Client: The site I want to cover on a PIN domain-containing protein from Euryarchaeota mixes oily helical surface with charges of both signs. How does a small binder satisfy both?

The target sequence is: MKLVLDTNILFSALIAGGKTRKLIITGNHDLHAPEYTFTELENHQDEIEKKTKLDKSDLQLLLNIILEQINITPKPEFENQLPKAEKTMGEVDPDDVPFLALALHLKADIWSDDKHFQKQGKVNVWKTPELIKHLNIK

The starting 70-residue minibinder is: MKKKVKLSEEQKRFVKELIEVLKKVDNPKYREIVLDMLDVIFEIVENGGEGFDEFIEEGKEFLRKYYENQ

A model of the two together, with the target as the first chain:
């Protein structure tokens, strides 16, 4: 199944680990994120370092494990979907716009625990517990 | 309170080598093993890093077999 991850899924995999990390690393799924994801990761780097108790270089090494499983899509490839995504999500949460635009471009579902994505009907949205149940992960 | 974890140069080198193998591996069974090893390493680091060096010794056998089959 083809999934676009929001950045909070990546934060959860790094900080809390657990089934979220296992799904990303070993789940053998077609995972995608927009280039904007790097901006959000950098904006929260100090918080992630504090919560994980890892310095920058160690954190980057572990993040590289996760990112190896994710296809990062440059903005030009999905930018023609930004007007529709902005119309749909721009007043709800403008930071979600690139993620919806990429999902529209790829004809993918969204993996997110954020309630904001549930306020739109253009793409299917999976919360982590729903995704675990659907994939029958033990 | 969690103890700060700092990876040794040898530990970092092992993780980097597994990532490089993951980029090149064609055999699905080897890919699954490398991914499982990386997930275990993540768990070791989350739990304070204990057992990392012992796990590396086990992982060197996999790498030896992988390189012999290339």
């Amino acid at each position: 199944m083809k999934l676009v991850l929001d950045t909070n899924i990546l934060f959860s995999a790094l900080i809390a680990g657990g089934k979220t990390r296992k799904l990303i690393i070993t789940g053998n799924h077609d995972l995608h994120a927009p280039e904007y994801t790097f901006t959000e990761l950098e904006n929260h780097q100090d918080e992630i370092e504090k919560k994980t108790k890892l310095d920058k270089s160690d954190l980057q090494l572990l993040l590289n494990i996760i990112l190896e499983q994710i296809n990062i899509t440059p903005k030009p490839e999905f930018e023609n979907q930004l007007p529709k995504a902005e119309k749909t999500m721009g007043e709800v949460d403008p930071d979600d716009v690139p993620f919806l635009a990429l999902a529209l471009h790829l004809k993918a579902d969204i993996w997110s625990d954020d309630k904001h994505f549930q306020k739109q009907g253009k793409v299917n949205v999976w919360k982590t517990p729903e995704l675990i149940k659907h994939l029958n992960i033990k | 309170m969690k103890k700060k974890v700092k990876l040794s140069e040898e530990q970092k080198r092992f993780v980097k080598e597994l990532i490089e193998v993951l980029k090149k591996v064609d055999n699905p069974k080897y890919r699954e093993i490398v991914l499982d090893m990386l997930d275990v390493i993540f768990e070791i680091v989350e739990n304070g890093g204990e057992g990392f060096d012992e796990f590396i010794e086990e992982g060197k056998e996999f790498l030896r077999k992988y390189y012999e089959n290339q």

Consultant: It has to fit the nonpolar surface without burying charges unpaired. In the starting model, two binder helices meet the target's Ile25, Leu61, Leu62 and Ile65, while the binder's N-terminal loop runs along target Lys53 and Asp58. All structures and effects here come from computation, not experiment.

Client: Is the binder variant L38W worth synthesizing if my goal is tighter binding?

Consultant: No, it is predicted to bind far worse. Leu38, on the binder's second helix, rests against target Ile65. With tryptophan, no reliable complex emerges, perhaps because the double ring is too bulky there.

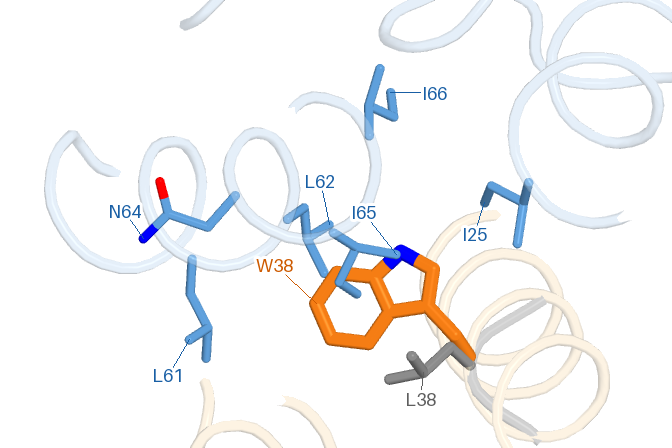
L38W overlaid on the earlier pose near target Ile25 and Ile65, with the old side chain gray, the new one orange and target residues blue. Dashes in these pictures mark polar contacts in a single prediction; some don't hold up in repeat predictions, and the text doesn't count them.

Client: Where does K2G+L7A land relative to the running best?

Consultant: Far below it in the predictions, with no dependable binding arrangement. Both sit in the binder's loop, where Lys2 only grazes target Lys53, but Leu7 lies against target Asp58 and hydrogen-bonds to it through the backbone. Shortening Leu7 may unsettle that anchor, though the two effects cannot be separated.

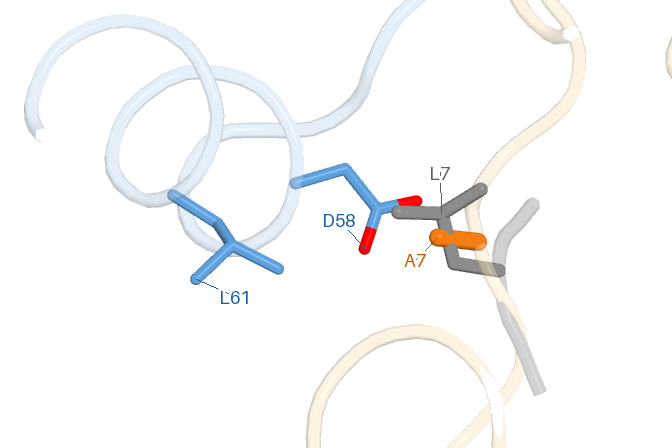
L7A overlaid on the earlier pose, beside target Asp58 and Leu61.

Client: Tighter or looser binding after F42G?

Consultant: Much looser, by prediction, and the model finds no convincing placement. Phe42, on the binder's second helix, touches target Arg21, Ile25, Leu62, Ile65 and Ile66. Glycine leaves nothing to fill that hollow and also tends to destabilize helices.

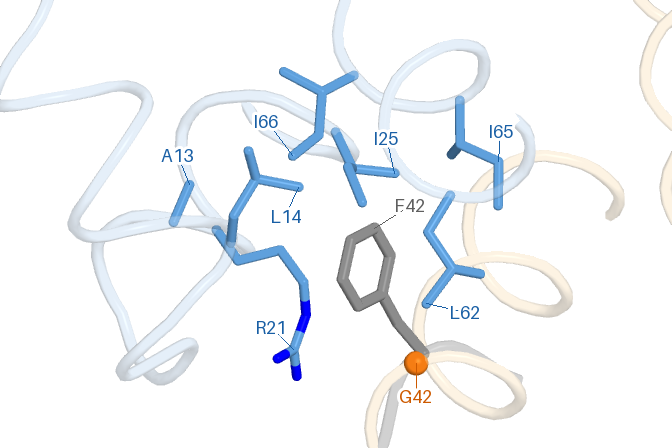
F42G overlaid on the earlier pose, among target Arg21, Ile25, Leu62, Ile65 and Ile66.

Client: Would K3E hurt the binder's grip on the target?

Consultant: Yes, it is expected to weaken binding greatly. Either residue at this loop position merely brushes target Lys53, so the contacts don't explain the drop.

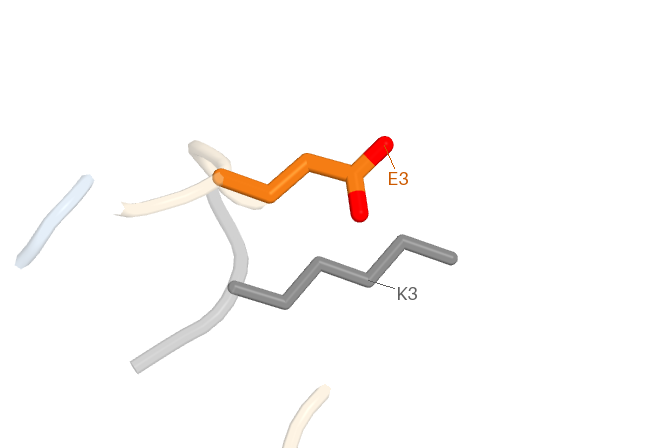
K3E with the earlier binder overlaid on the new pose, and no target residue near enough to draw.

Client: Is V15I+N27D+Y30D expected to be affinity-enhancing or affinity-reducing?

Consultant: Expected to be enhancing, so it becomes the running best. On the binder's first helix, Ile15 meets target Leu61 and Ile65 as valine did, and its extra carbon may improve the fit. Positions 27 and 30 make no steady target contact before or after. Binder Phe42 also reaches target Leu14, while binder Lys12 loses its hydrogen bond to target Ser57. No single substitution can take the credit.

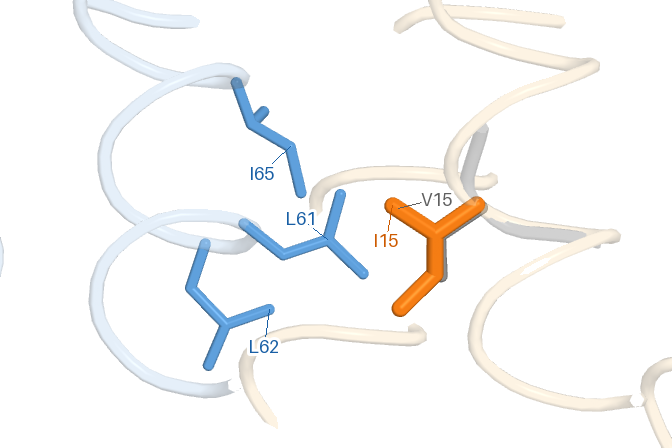
V15I beside target Leu61, Leu62 and Ile65.

Client: Is binding lost with I19L+D39L?

Consultant: No, it is predicted to improve, and both substitutions carry forward. Leu19, on the first helix, keeps isoleucine's contacts with target Asn64 and Ile65. On the second helix, Asp39 gives up salt bridges to target Arg21 and Lys22, and leucine instead nestles against both, plus target Ile25 and Thr26. Arginine and lysine have long nonpolar stems, and covering those may be worth more than exposed charge pairs, although Leu19 could contribute too.

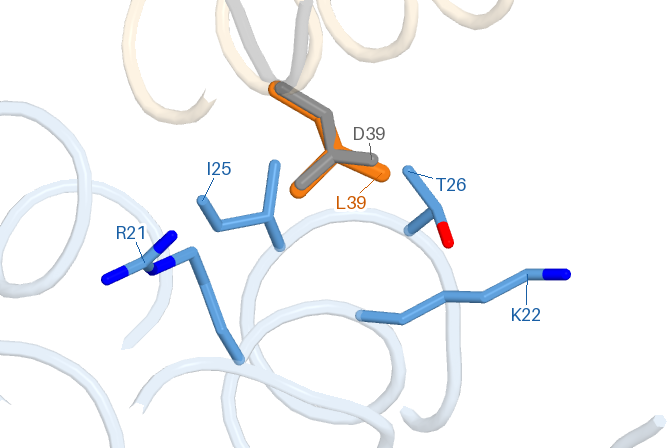
D39L beside target Arg21, Lys22, Ile25 and Thr26.

Client: Is I15M+L35S+F42W worth making for tighter binding?

Consultant: No, the model has it binding worse. Binder Met15 keeps target Leu61 but loses Ile65. Ser35, on the second helix, still touches target Ile25, and Trp42 keeps phenylalanine's partners and adds Ile25. However, the binder's loop loses Val5's backbone hydrogen bond to target Lys53 and Lys6's salt bridge to target Asp55. The larger ring might shift the binder, but any of the three could be responsible.

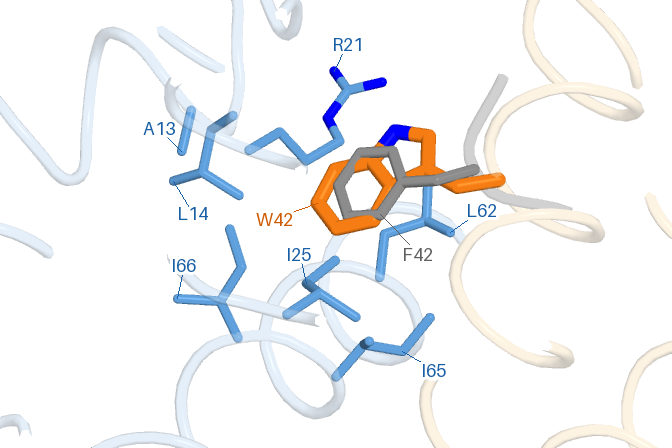
F42W among target Leu14, Arg21, Ile25, Leu62, Ile65 and Ile66.

Client: Where does L7I+L39D fall against the running best?

Consultant: Below it, as computed. Binder Ile7 preserves both kinds of contact with target Asp58. Asp39 restores the salt bridges to target Arg21 and Lys22 but no longer touches Ile25. With Leu19 still present, this strengthens the case for leucine at 39, though L7I may share the blame.

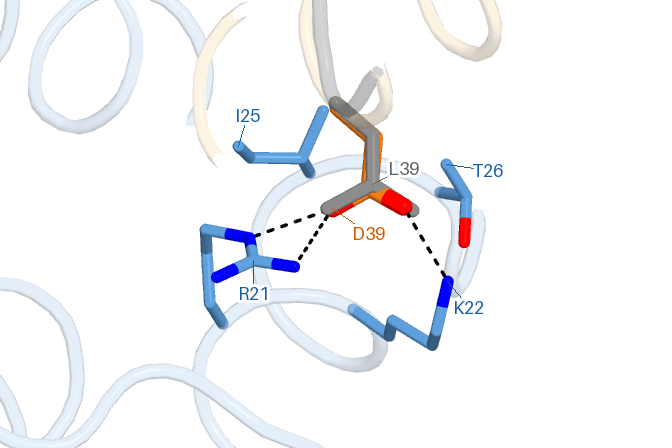
L39D beside target Arg21, Lys22, Ile25 and Thr26.

Client: Tighter or looser after L22A?

Consultant: Neither, really, in the prediction, so the running best stays. Leu22, on the binder's first helix, leans on target Glu68, which alanine hardly reaches. Binder Leu35 also slips off target Ile25. Leucine against a charged edge residue apparently adds little.

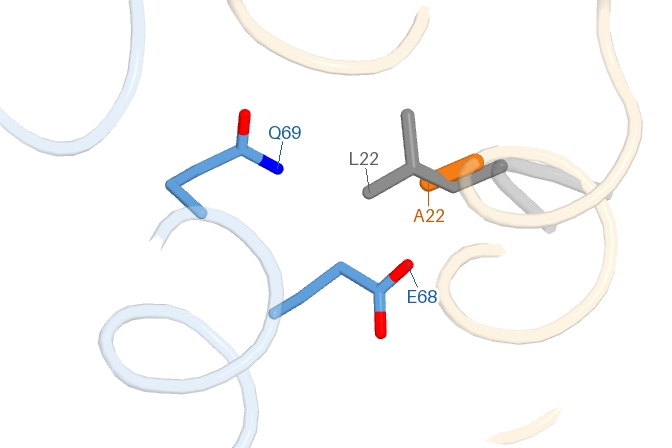
L22A beside target Glu68 and Gln69.

Client: Would K23V+L38P hurt the grip?

Consultant: Yes, predicted binding weakens sharply. Val23, on the first helix, still contacts target Glu68 as lysine did, but Pro38 only skims target Ile25 and Ile65. Binder Val5 and Leu7 also lose their backbone hydrogen bonds to the target. Proline is the likelier cause, since it lacks the amide hydrogen that a helix needs.

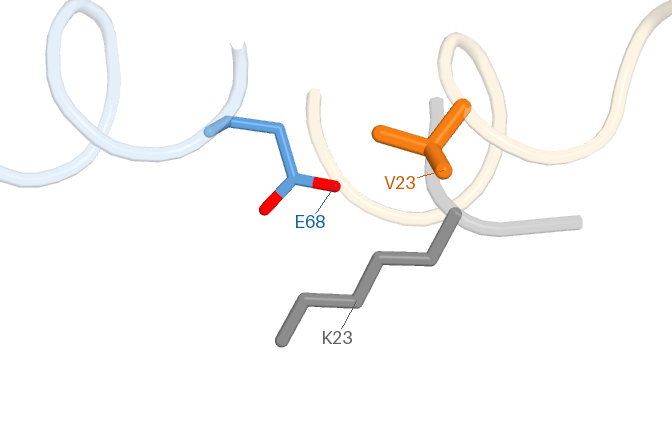
K23V beside target Glu68.

Client: Should K4T enhance or reduce affinity?

Consultant: It is expected to do neither, and is not kept. Lys4 in the binder's loop lies against target Lys53, while threonine scarcely meets it. That side-chain contact seems dispensable.

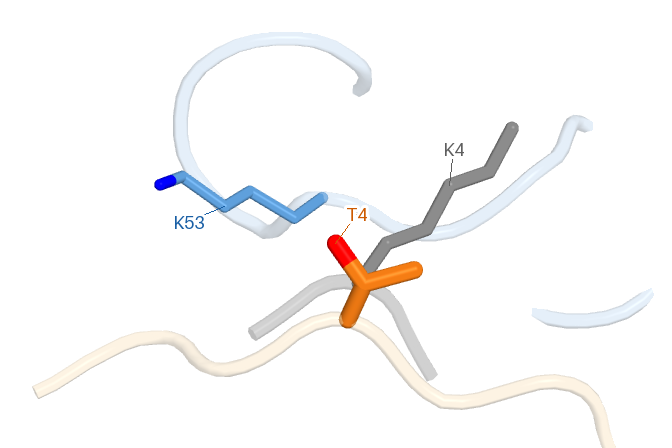
K4T beside target Lys53.

Client: Is binding lost with M1W+K12T+L38K?

Consultant: Yes, modelled binding declines. Binder position 1 has no lasting target contact either way. Thr12, on the first helix, forfeits lysine's salt bridge to target Asp58 and most of its contact with Leu61. Lys38 leaves target Ile65 to pair with Glu68, and binder Ile15 loses target Leu61 and Ile65. The new charge pairing does not appear to repay these combined losses.

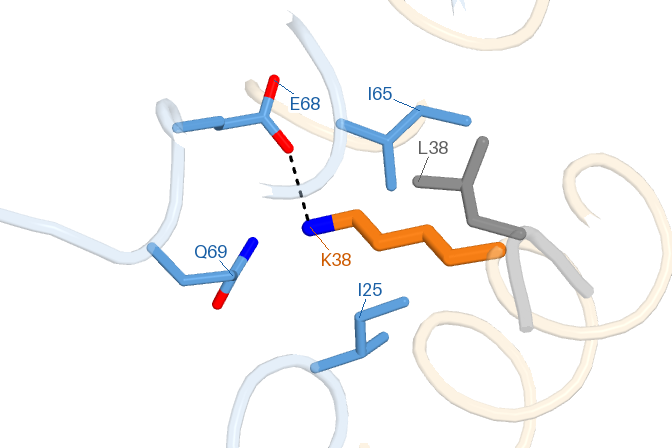
L38K near target Ile25, Ile65, Glu68 and Gln69.

Client: Would L35I+F42V be worth synthesizing?

Consultant: No, its predicted binding is far worse, with no trustworthy docked structure. Binder Leu35 normally covers target Ile25, and Phe42 fills the hollow around target Leu62, Ile65 and Ile66. Valine is probably too short for that job, echoing the glycine result. Both new residues also branch close to the backbone, which suits helices less well.

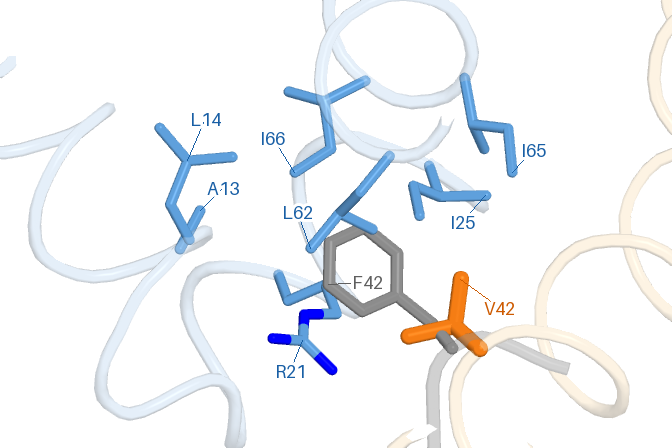
F42V overlaid on the earlier pose, among target Leu14, Arg21, Leu62, Ile65 and Ile66.

Client: Where does M1K+K12L+V45I land?

Consultant: Far below the running best, according to the model. Binder Lys1 just brushes target Lys50. Leu12 loses lysine's hold on target Asp58 and Leu61, and Ile45, on the second helix, keeps target Leu54 but drops Leu62. The loop's bonds to target Lys53, Asp55 and Asp58 disappear too. Both candidates that replace Lys12 fare worse, suggesting its charge and reach matter, though neither isolates it.

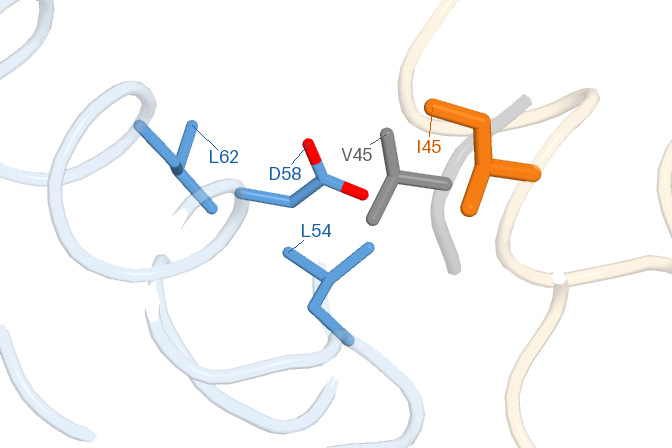
V45I near target Leu54, Asp58 and Leu62.

Client: Tighter or looser with L38F?

Consultant: Predicted tighter, making it the new running best. Binder Phe38 sits on target Ile65 as leucine did, while binder Phe42 loses target Leu14 and binder Val45 loses target Leu62. The contacts alone don't account for the gain. Plausibly a single flat ring covers Ile65 better than leucine, without tryptophan's bulk.

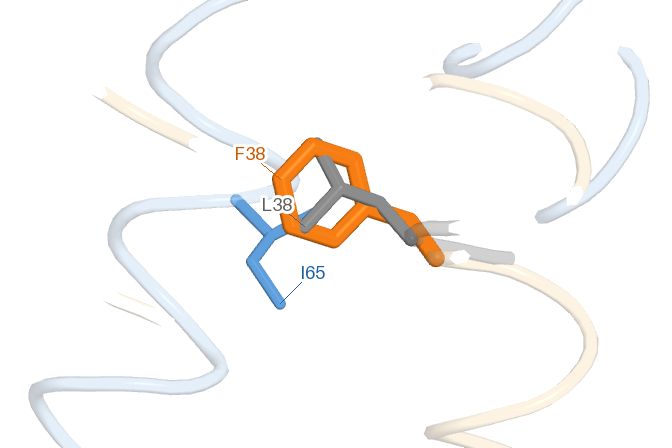
L38F beside target Ile65.

Client: Would K6T+E46Q hurt the grip?

Consultant: No, computed binding holds steady, and the running best is unchanged. Thr6 in the binder's loop loses the salt bridge to target Asp55. Gln46, on the second helix, trades a salt bridge with target Arg21 for hydrogen bonds to Arg21 and the backbone of target Ala16. Either those salt bridges matter little or the new bonds compensate.

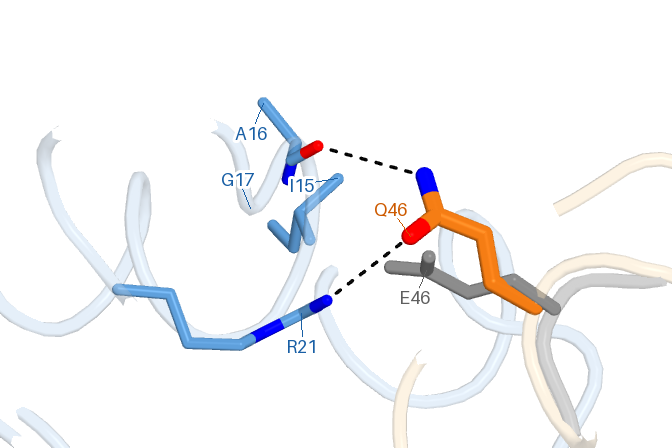
E46Q near target Ile15, Ala16, Gly17 and Arg21.

Client: Is L39R+E46Q expected to enhance or reduce affinity?

Consultant: Expected to reduce it greatly. Binder Arg39 keeps only target Thr26, abandoning Arg21, Lys22 and Ile25. Gln46 hydrogen-bonds to target Arg21 and the backbone of target Ile15 and Ala16. Since E46Q is tolerated alongside K6T, suspicion falls on arginine, which brings positive charge to an already positive patch.

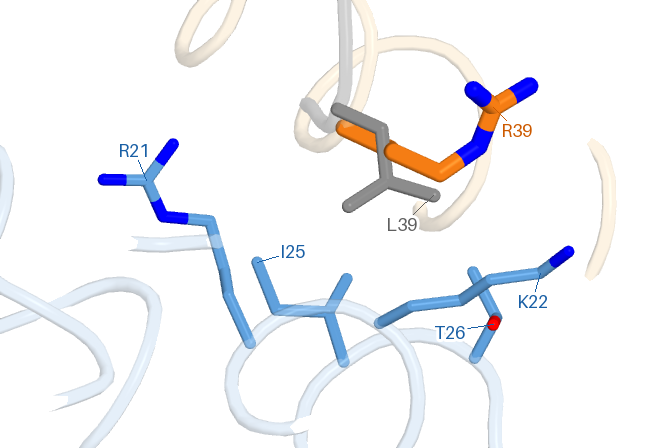
L39R beside target Arg21, Lys22, Ile25 and Thr26.

Client: Is binding lost with K3R?

Consultant: No, it is predicted to be preserved, without improving. Arginine in the binder's loop grazes target Lys53 just as lysine does. Given the glutamate result, positive charge may be preferred here, but no contact shows why.

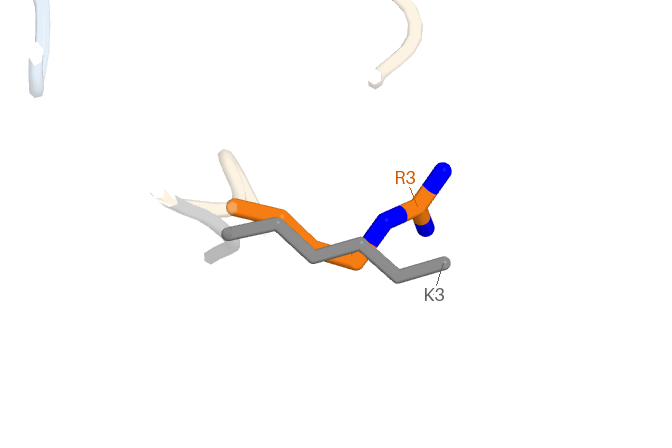
K3R, with no target residue near enough to draw.

Client: Which design comes out best overall?

Consultant: The one carrying V15I+I19L+N27D+Y30D+L38F+D39L, which is predicted to bind far better than the start, with a confidently modelled interface.

Its sequence is: MKKKVKLSEEQKRFIKELLEVLKKVDDPKDREIVLDMFLVIFEIVENGGEGFDEFIEEGKEFLRKYYENQ

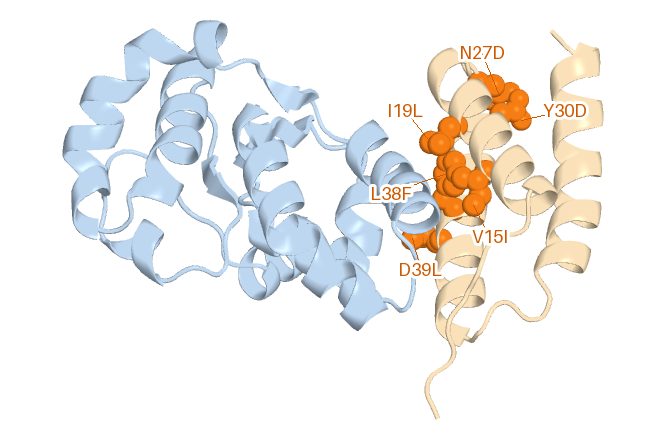
The final complex, with the target pale blue, the binder pale orange and side chains that differ from the start as orange spheres.

Client: So what does this target want from a binder?

Consultant: The predictions favor a fitted nonpolar core around target Ile65, with phenylalanines at binder positions 38 and 42 and aliphatic residues such as Ile15 and Leu19 alongside. At binder position 39, they favor leucine across target Arg21, Lys22 and Ile25 over either charge tried. They also support keeping binder Lys12 paired with target Asp58, and the backbone bonds from binder Val5 and Leu7 to target Lys53 and Asp58. Binder positions 4 and 22 look tolerant, as do 6 and 46 when changed together.

The clearest things to avoid in the binder are glycine at 42, tryptophan at 38 and glutamate at 3. On evidence from combined substitutions, the predictions also disfavor valine at 42, proline or lysine at 38, arginine at 39, and alanine at 7.